Antibody variants against the bacterial enzyme HisIE

The target is HisIE, a bifunctional bacterial protein of histidine biosynthesis. The site centres on a helical stretch and its neighbouring strands and loops, and it mixes hydrophobic side chains with charges of both signs.

Target sequence, possibly a single domain: MPTIVIDDRTKQVLMMAYVNEESFNLSLKTRQTWFWSRSRKELWHKGATSGNTQQIVSIDIDCDEDTLLMKVIPAGPACHTGHTSCFYRTILPVANEEE

Starting antibody Fv: VH: EVKLEESGGGLVQPGGSMKLSCAASGFYFGLVIMDWVRQSPEKGLEWVAEIRAKTFSGAIHYAESVKGRFTVSRDDSKSSVYLQMNSLRAEDTGIYYCSGILWAYWGQGTLVTVSA VL: QVVLTQSPGIMSASPGEKVTITCSASSSLDSVYWFQQKPGTSPKLWIYSSSKLMSGVPARFRGSGSGTSYSLTISRMEAEDAATYYCQQYDSYPLTFGGGTKLEIK

Predicted structure:
């Protein structure tokens, strides 16, 4: 189940990952984000090694009931690259403002 | 507002049967694990049964003391969970709570008394 | 099954006293939950993940511990803290609660 993670305070989209039953319930148990890595076929606790954990404030489901929205308070950057958001590379920039 | 409301409790003789209901509102029920927990003065809080979301495994687990006698079920269209209790014993007496969102919410409880 | 043993079973504390309630597990756990219950009411989740306070729980409460030894501490007892406290484990089935600690105000 795809899961979007946003910063509850800034409303910035931080990352996207996937949950399965075990990671979803670990997220509820710990109130920290846990995901399922489809490529590694394993659970991962976001920030367990780095300390950049994500404290869950709320979880919503979308209208088609197939995507989760997790609102979090991050302890640090969501991206392993050090960026606040994993969405830091721009393909189409915002149009320039006139001066 | 999240709300859980148990019903169906009362007085029953040993060996009898009873079905408890728990109606939920104020949240999306279909992804939520639901648990039954009972309480008595002699044993305090005792976990009874759990039913997981059907969207995932739908797995069901029971306390050893109730296995084979109690059946937990859920109806997601009615946002409800049920506990069918058969072959009731005096030690099953207590207040039965439903709890959801991993203990975040509890109902008010319904009293079950098993007495000759 | 994991047996949780709470100590003490009953205790009294005067306003302002430090209170410590313990929960010992028969095997190692990743974490415990703590519940507060007042007479005539349902249990309330008080502390999750051993040390995280639920919303609305006063800052004077603290949870700590790891492995087989866990505690709930109140830095300065207040009258409203008089209640029964339970620890609980969700590491393995069957899920189990401690026997409870009844905390009274003196």
């Amino acid at each position: 189940m795809p899961t979007i993670v946003i910063d509850d305070r800034t409303k910035q989209v931080l990352m996207m990952a996937y949950v399965n039953e075990e990671s979803f319930n670990l997220s509820l148990k710990t109130r920290q984000t846990w995901f399922w890595s489809r490529s590694r076929k394993e659970l991962w606790h976001k920030g367990a090694t780095s300390g950049n954990t994500q404290q869950i404030v709320s979880i919503d489901i979308d209208c088609d009931e197939d995507t989760l929205l997790m609102k979090v308070i991050p302890a640090g950057p969501a991206c392993h690259t050090g960026h606040t958001s994993c969405f830091y590379r721009t393909i189409l920039p915002v149009a320039n403002e006139e001066e | 507002e999240v709300k859980l409301e148990e019903s169906g409790g009362g007085l029953v003789q040993p060996g009898g049967s009873m079905k408890l209901s728990c109606a939920a509102s104020g949240f999306y029920f279909g992804l939520v694990i639901m648990d039954w927990v009972r309480q008595s003065p002699e044993k305090g809080l005792e976990w009874v049964a759990e039913i997981r979301a059907k969207t995932f495994s739908g797995a069901i687990h029971y306390a050893e003391s109730v296995k084979g006698r109690f059946t937990v079920s859920r109806d997601d269209s009615k946002s409800s969970v049920y506990l069918q209790m058969n072959s009731l014993r005096a030690e099953d007496t207590g207040i039965y709570y439903c709890s959801g969102i991993l203990w975040a919410y509890w109902g008010q409880g319904t009293l079950v008394t098993v007495s000759a | 099954q994991v047996v949780l043993t709470q100590s003490p079973g009953i205790m009294s504390a005067s306003p302002g006293e430090k209170v410590t309630i313990t929960c010992s597990a028969s095997s190692s756990l990743d974490s415990v939950y703590w519940f507060q219950q007042k007479p005539g009411t349902s249990p309330k989740l008080w502390i999750y993940s051993s040390s995280k306070l639920m919303s609305g729980v006063p800052a004077r409460f603290r949870g700590s511990g790891s492995g087989t030894s866990y505690s709930l501490t109140i830095s300065r007892m207040e009258a409203e803290d008089a209640a029964t406290y339970y620890c609980q484990q969700y590491d393995s089935y069957p899920l189990t609660f401690g026997g409870g600690t009844k905390l009274e105000i003196k």

HC and LC mark the binder's heavy and light chains, each numbered sequentially rather than by an antibody scheme. However plausible they look, all structures and binding effects here are computed, not measured.

At the start, HC Tyr28 and Leu31 cover a patch formed by target Met1, Phe24, Ile61 and Glu65. HC Arg52, Phe56 and Ser57 surround target Glu21, and HC Ile33 rests on target Asn25. HC Leu102, LC Tyr33 and LC Tyr90 meet target Lys29, while LC Tyr48 reaches target Thr30, Arg31 and Gln55. Each variant is built from and compared with the parent sequence, meaning the best design so far.

The sequence containing HC p.Leu102Gln is predicted to bind more tightly. Glutamine keeps this CDR-H3 position against target Leu28 and Lys29. Elsewhere, LC Ser49 gains a hydrogen bond to that lysine's backbone and LC Asp91 gains a salt bridge to its side chain. A polar amide may suit these charged surroundings better than leucine does. This variant becomes the parent sequence.

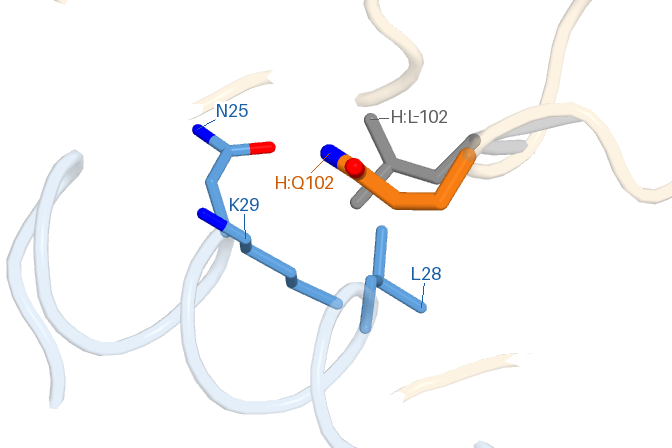
HC p.Leu102Gln, with the old side chain in gray, the new one in orange, and target Asn25, Leu28 and Lys29 in blue. Each close-up shows one of several predicted models, with close polar atoms joined by dashes; the text goes by what most predictions agree on, which may be fewer bonds.

Carrying HC p.Ser57Leu + LC p.Asp91His, the binder is expected to attach far less firmly. The serine's two hydrogen bonds to target Glu21 disappear, as does the aspartate's salt bridge to target Lys29, and neither replacement holds a steady contact. LC Asp30 picks up the lysine, apparently without making up the difference. Two polar anchors go at once, so their shares of the loss cannot be separated.

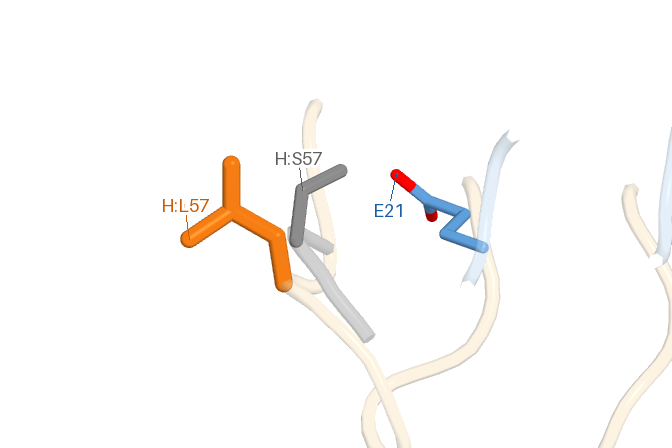
HC p.Ser57Leu beside target Glu21.

For HC p.Phe56His, the predicted outcome is a large loss of affinity. In the parent sequence this CDR-H2 phenylalanine lies against target Asn20, Glu21 and Phe24, whereas the variant cannot be placed reliably on the target. Histidine is also aromatic, but its smaller, more polar ring is probably a poor partner for this surface.

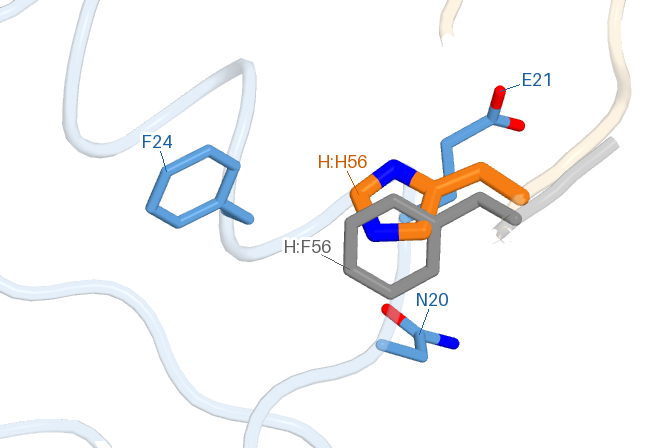
HC p.Phe56His with target Asn20, Glu21 and Phe24.

The sequence containing HC p.Arg52Tyr + HC p.Thr55Leu binds about as tightly in the prediction. Tyrosine replaces the salt bridge to target Glu21 with packing, and leucine only grazes target Met1 and Glu65. HC Leu31 loses target Met1, and LC Ser49 loses its hydrogen bond. The salt bridge seems replaceable here, although one mutation could be offsetting the other. The parent sequence stays.

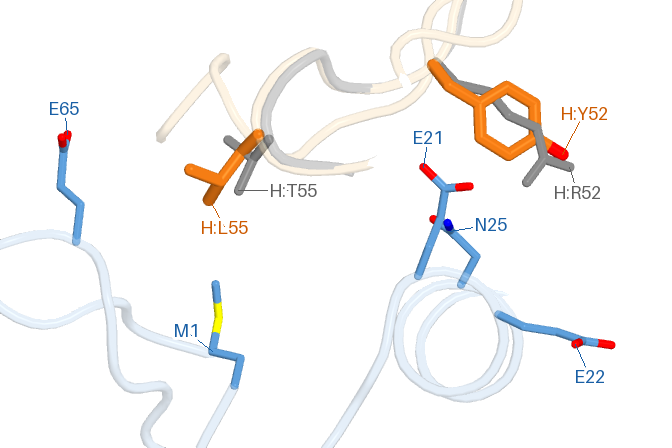
HC p.Arg52Tyr + HC p.Thr55Leu with target Met1, Glu21, Glu22, Asn25 and Glu65.

Carrying HC p.Leu31Ile + HC p.Gln102Arg, the binder is predicted to attach much less firmly. No dependable bound structure emerges. Isoleucine branches closer to the backbone and may not fit where leucine meets target Met1, Phe24 and Ile61, while arginine would bring positive charge beside target Lys29. Either or both could be responsible.

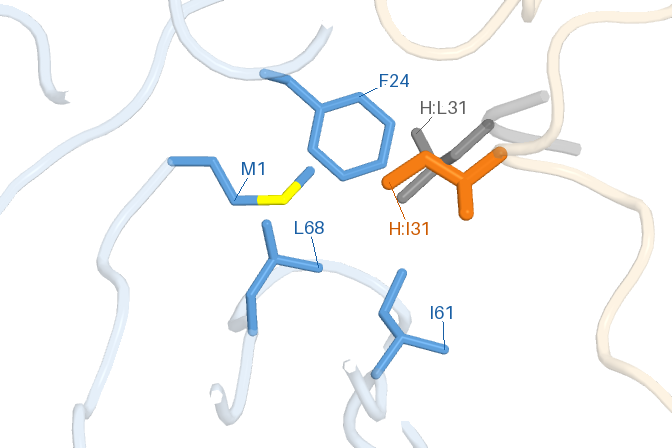
HC p.Leu31Ile with target Met1, Phe24, Ile61 and Leu68.

For HC p.Thr55Arg, the prediction is a large gain of affinity. Threonine at this CDR-H2 position scarcely reaches target Met1, but the longer arginine packs against it. Its charge may also suit nearby target Glu65 and Asp66, although no salt bridge appears. The mutation joins HC Gln102 in the parent sequence.

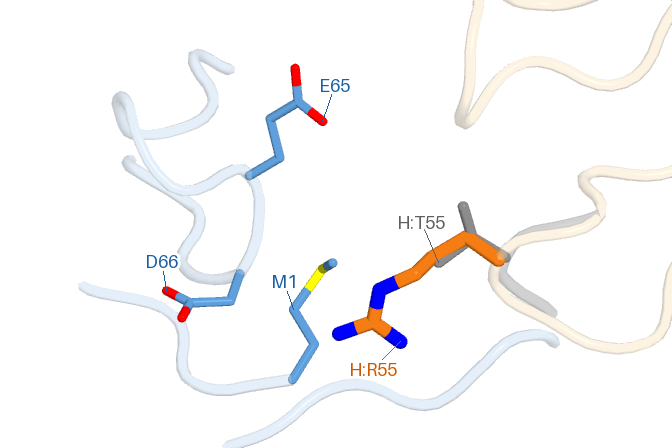
HC p.Thr55Arg with target Met1, Glu65 and Asp66.

The sequence containing HC p.Ser57Gly is computed to bind more loosely. Both hydrogen bonds to target Glu21 vanish, and the LC Tyr90 backbone loses its bond to target Lys29. Glycine has no hydroxyl to offer, and its flexibility may explain why even the backbone bond at HC position 57 is lost.

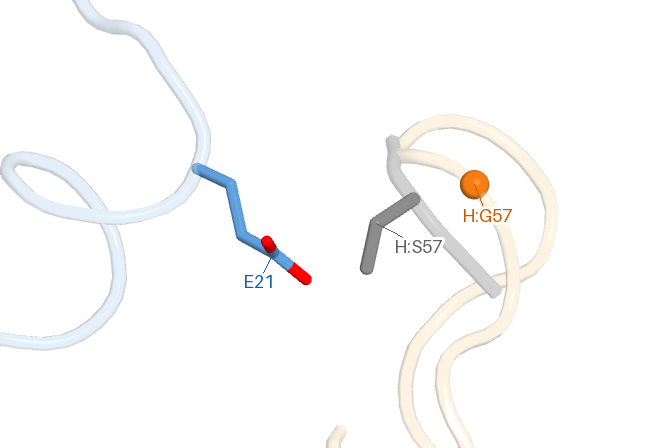
HC p.Ser57Gly beside target Glu21.

Carrying HC p.Gln102His, the binder is expected to attach about as firmly as before. Histidine keeps the contacts with target Leu28 and Lys29 and adds packing and hydrogen bonds to target Asn25. LC Tyr48 bonds to target Gln55, while LC Ser49 lets go of the target Lys29 backbone. Extra hydrogen bonds need not help, since polar groups give up water to form them. Glutamine is retained.

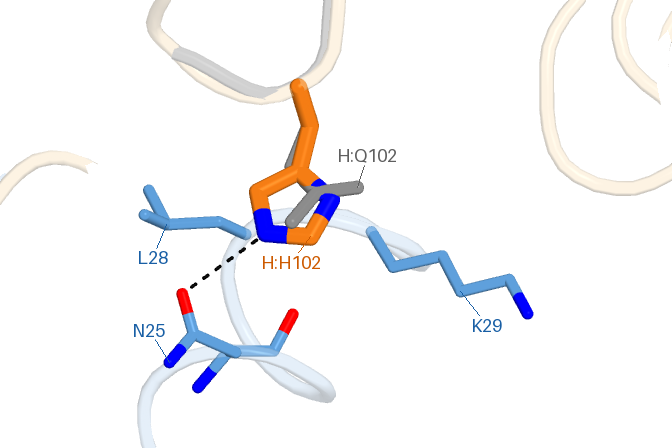
HC p.Gln102His with target Asn25, Leu28 and Lys29.

For HC p.Tyr28Lys + HC p.Arg55Val, the predicted outcome is a large loss of affinity. Lysine keeps neither the tyrosine's packing against target Ile61 and Glu65 nor its hydrogen bond to the latter, though valine contacts target Met1 and Glu65. The whole binder shifts: HC Ile33 and Arg52 now press on target Glu21, HC Arg52 pairs with target Glu22, HC Ser57 loses its hydrogen bonds, and HC Leu31 leaves target Met1. The effects of the pair thus spread well beyond the mutated positions.

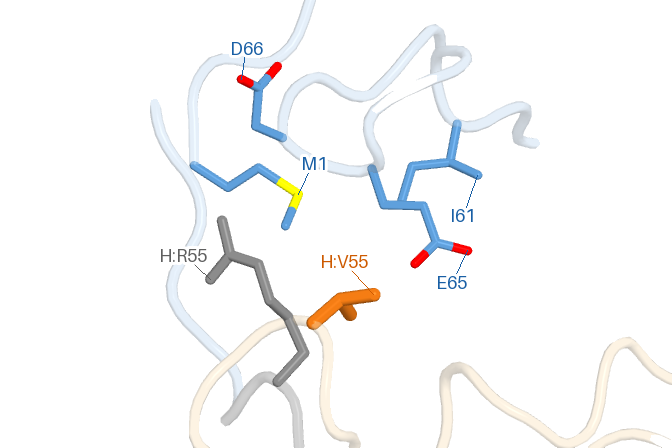
HC p.Arg55Val with target Met1, Ile61, Glu65 and Asp66.

The sequence containing HC p.Tyr28His is predicted to bind more loosely. Histidine at this CDR-H1 position still lies against target Ile61 and Glu65, but the hydrogen bond to the glutamate is gone, as is the one from LC Tyr90 to target Lys29. This suggests that tyrosine's reach and hydroxyl matter along with its ring.

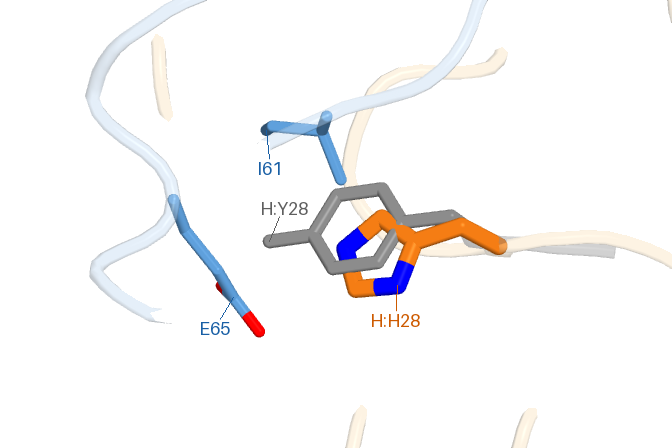
HC p.Tyr28His with target Ile61 and Glu65.

Carrying HC p.Tyr28Asn + HC p.Arg52Leu, the binder is expected to attach far less firmly. The pair removes the ring that covers target Ile61 and Glu65 and the charge that pairs with target Glu21. The variant's placement is too uncertain to describe new contacts, perhaps because two separate parts of the interface are disturbed together.

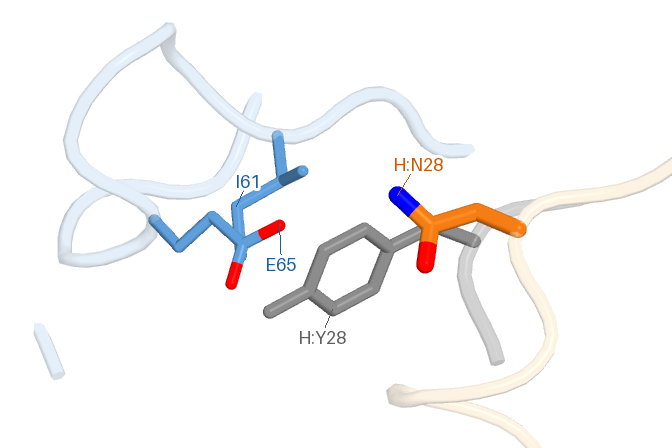
HC p.Tyr28Asn with target Ile61 and Glu65.

For HC p.Arg55Ile + HC p.Gln102Leu, the computed affinity falls sharply. Hydrophobic side chains replace the arginine on target Met1 and the glutamine on target Leu28 and Lys29, and no trustworthy complex results. Both earlier gains are undone. The starting design docks with HC Leu102, however, so that reversion alone is unlikely to explain everything.

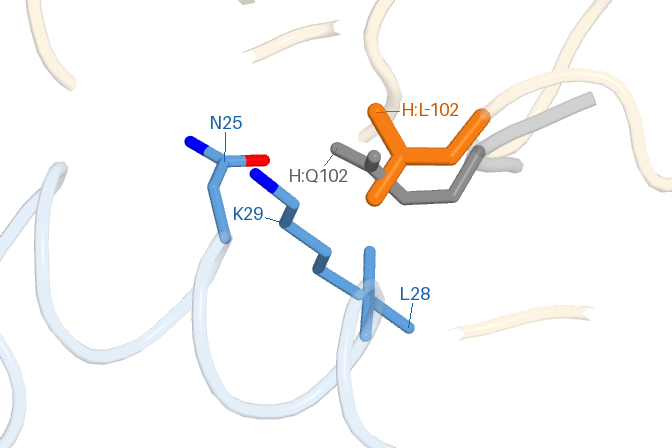
HC p.Gln102Leu, with the variant overlaid on the parent's pose, beside target Asn25, Leu28 and Lys29.

The sequence containing HC p.Ala104Arg + LC p.Tyr90Asp is predicted to bind more tightly. Alanine only brushes target Arg31, whereas arginine reaches the target Leu28 backbone with a hydrogen bond, despite sitting near the like charge of Arg31. In CDR-L3, aspartate exchanges a backbone hydrogen bond for a salt bridge with target Lys29. HC Gln102 gains a bond to target Asn25, and LC Ser49 loses its own to target Lys29. Neither mutation is tested alone, so the credit goes to the pair, and both enter the parent sequence.

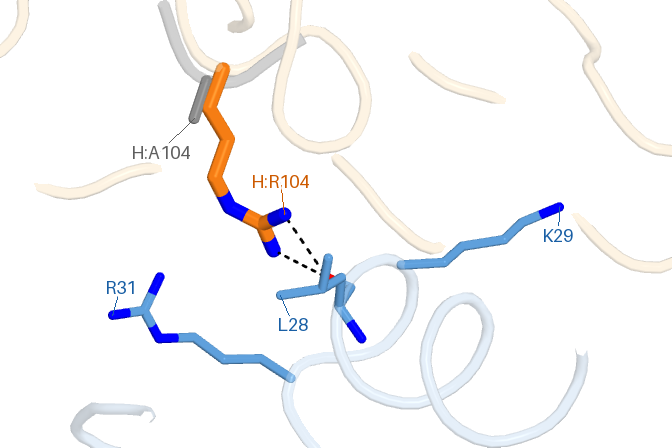
HC p.Ala104Arg with target Leu28, Lys29 and Arg31.

Carrying HC p.Ala53Asn, the binder is expected to attach less firmly. Both alanine and asparagine make only marginal contact with target Glu21, so the contacts do not explain the loss. A larger side chain might disturb CDR-H2 itself.

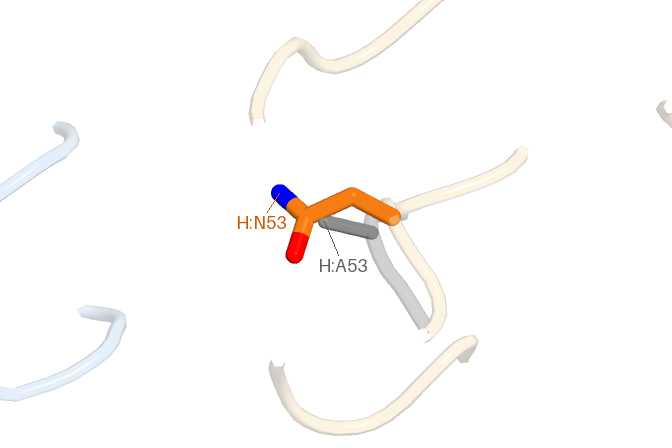
HC p.Ala53Asn, with no target residue near enough to draw.

For HC p.Ala53Asp, the predicted outcome is a large loss of affinity. Contact with target Glu21 remains marginal, and HC Arg55 even gains a hydrogen bond to the target Glu65 backbone. Aspartate is about the size of asparagine, so the extra penalty plausibly comes from placing negative charge near target Glu21.

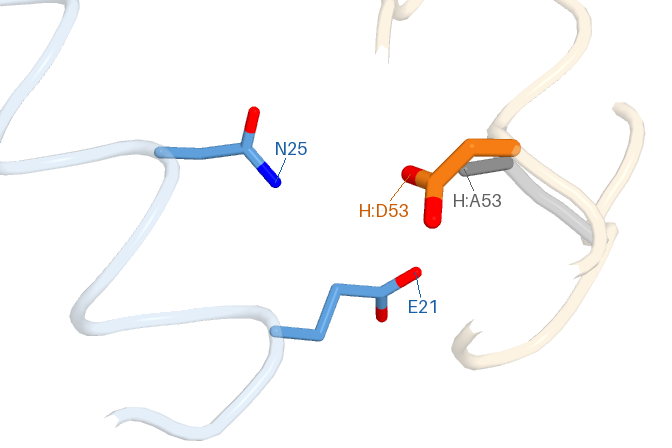
HC p.Ala53Asp with target Glu21 and Asn25.

The sequence containing HC p.Phe56Asn + LC p.Tyr33Gly is modelled as binding more loosely. Asparagine keeps target Glu21 but loses Asn20 and Phe24, and glycine gives up the tyrosine's contact with target Lys29. HC Leu31 also leaves target Ile61, while HC Arg55 bonds to the target Glu65 backbone. Lost aromatic packing on either chain could account for the result.

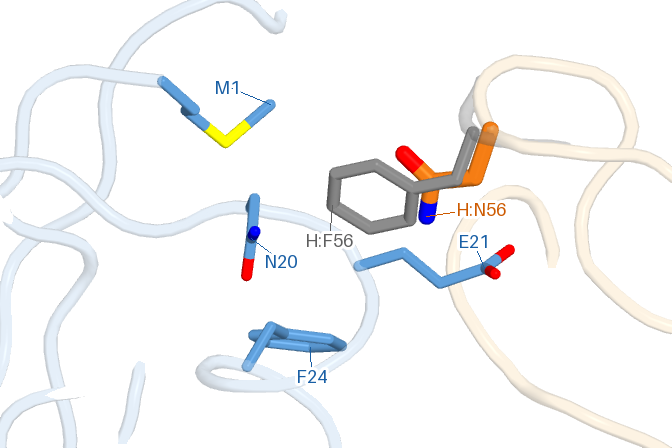
HC p.Phe56Asn with target Met1, Asn20, Glu21 and Phe24.

Carrying HC p.Phe56Ile, the binder is predicted to attach less firmly. Like asparagine, isoleucine retains only target Glu21, with the same accompanying changes at HC Leu31 and Arg55. Hydrophobicity alone therefore seems insufficient, and a broad nonpolar ring is probably what spans target Asn20 and Phe24.

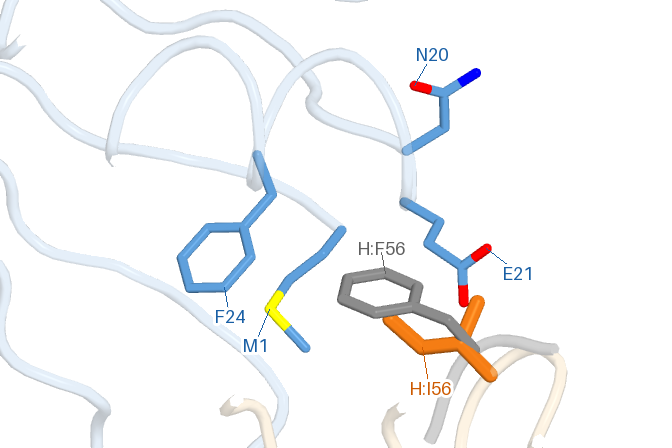
HC p.Phe56Ile with target Met1, Asn20, Glu21 and Phe24.

For HC p.Leu31Val + HC p.Ser57His, the prediction is a loss of affinity. The shorter valine touches target Phe24 but no longer Met1 or Ile61, and histidine skims target Glu21 without serine's hydrogen bonds. HC Arg55 again bonds to the target Glu65 backbone, which apparently does not compensate. Either mutation may contribute.

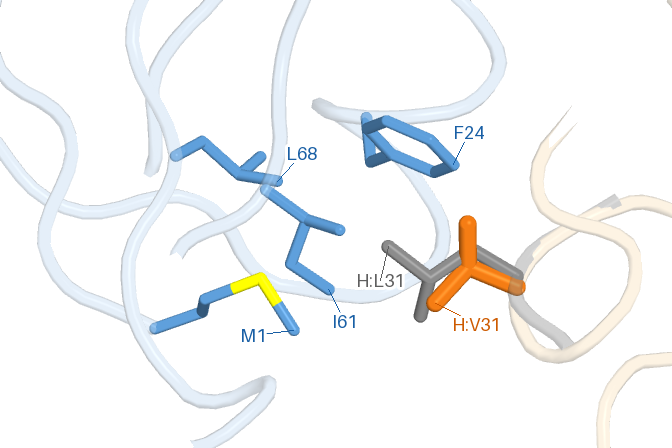
HC p.Leu31Val with target Met1, Phe24, Ile61 and Leu68.

The best design overall carries HC p.Thr55Arg + HC p.Leu102Gln + HC p.Ala104Arg + LC p.Tyr90Asp. It is predicted to bind far more tightly than the start, and its interface is modelled with confidence.

Final sequence: VH: EVKLEESGGGLVQPGGSMKLSCAASGFYFGLVIMDWVRQSPEKGLEWVAEIRAKRFSGAIHYAESVKGRFTVSRDDSKSSVYLQMNSLRAEDTGIYYCSGIQWRYWGQGTLVTVSA VL: QVVLTQSPGIMSASPGEKVTITCSASSSLDSVYWFQQKPGTSPKLWIYSSSKLMSGVPARFRGSGSGTSYSLTISRMEAEDAATYYCQQDDSYPLTFGGGTKLEIK

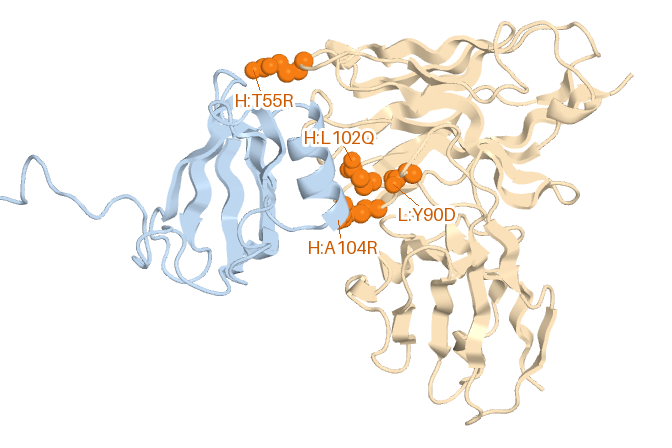
The whole final complex, with the target in pale blue, the binder in pale orange and the side chains that differ from the start as orange spheres.

The predictions favor a binder that fits the target's hydrophobic patch closely and answers the charges around it. On the patch, they favor HC Tyr28 against target Ile61 and Glu65, HC Leu31 across target Met1, Phe24 and Ile61, and HC Phe56 against target Asn20 and Phe24. A long, positive HC Arg55 is preferred nearby, though its packing on target Met1 is not a steady feature of the final interface. Target Glu21 is best served by hydrogen bonds from HC Ser57 and a partner at HC position 52, either arginine or possibly tyrosine, with a small alanine at HC position 53.

Around target Lys29, the predictions favor the ring of LC Tyr33, the negative charge of LC Asp91, a polar glutamine or histidine at HC position 102, and LC Asp90 together with HC Arg104. They argue against smaller replacements for HC Tyr28 or Phe56, against losing HC Ser57, and especially against an acid at HC position 53. Beta-branched residues at HC positions 31 and 55 and arginine at HC position 102 also look unpromising, though that evidence comes only from paired mutations.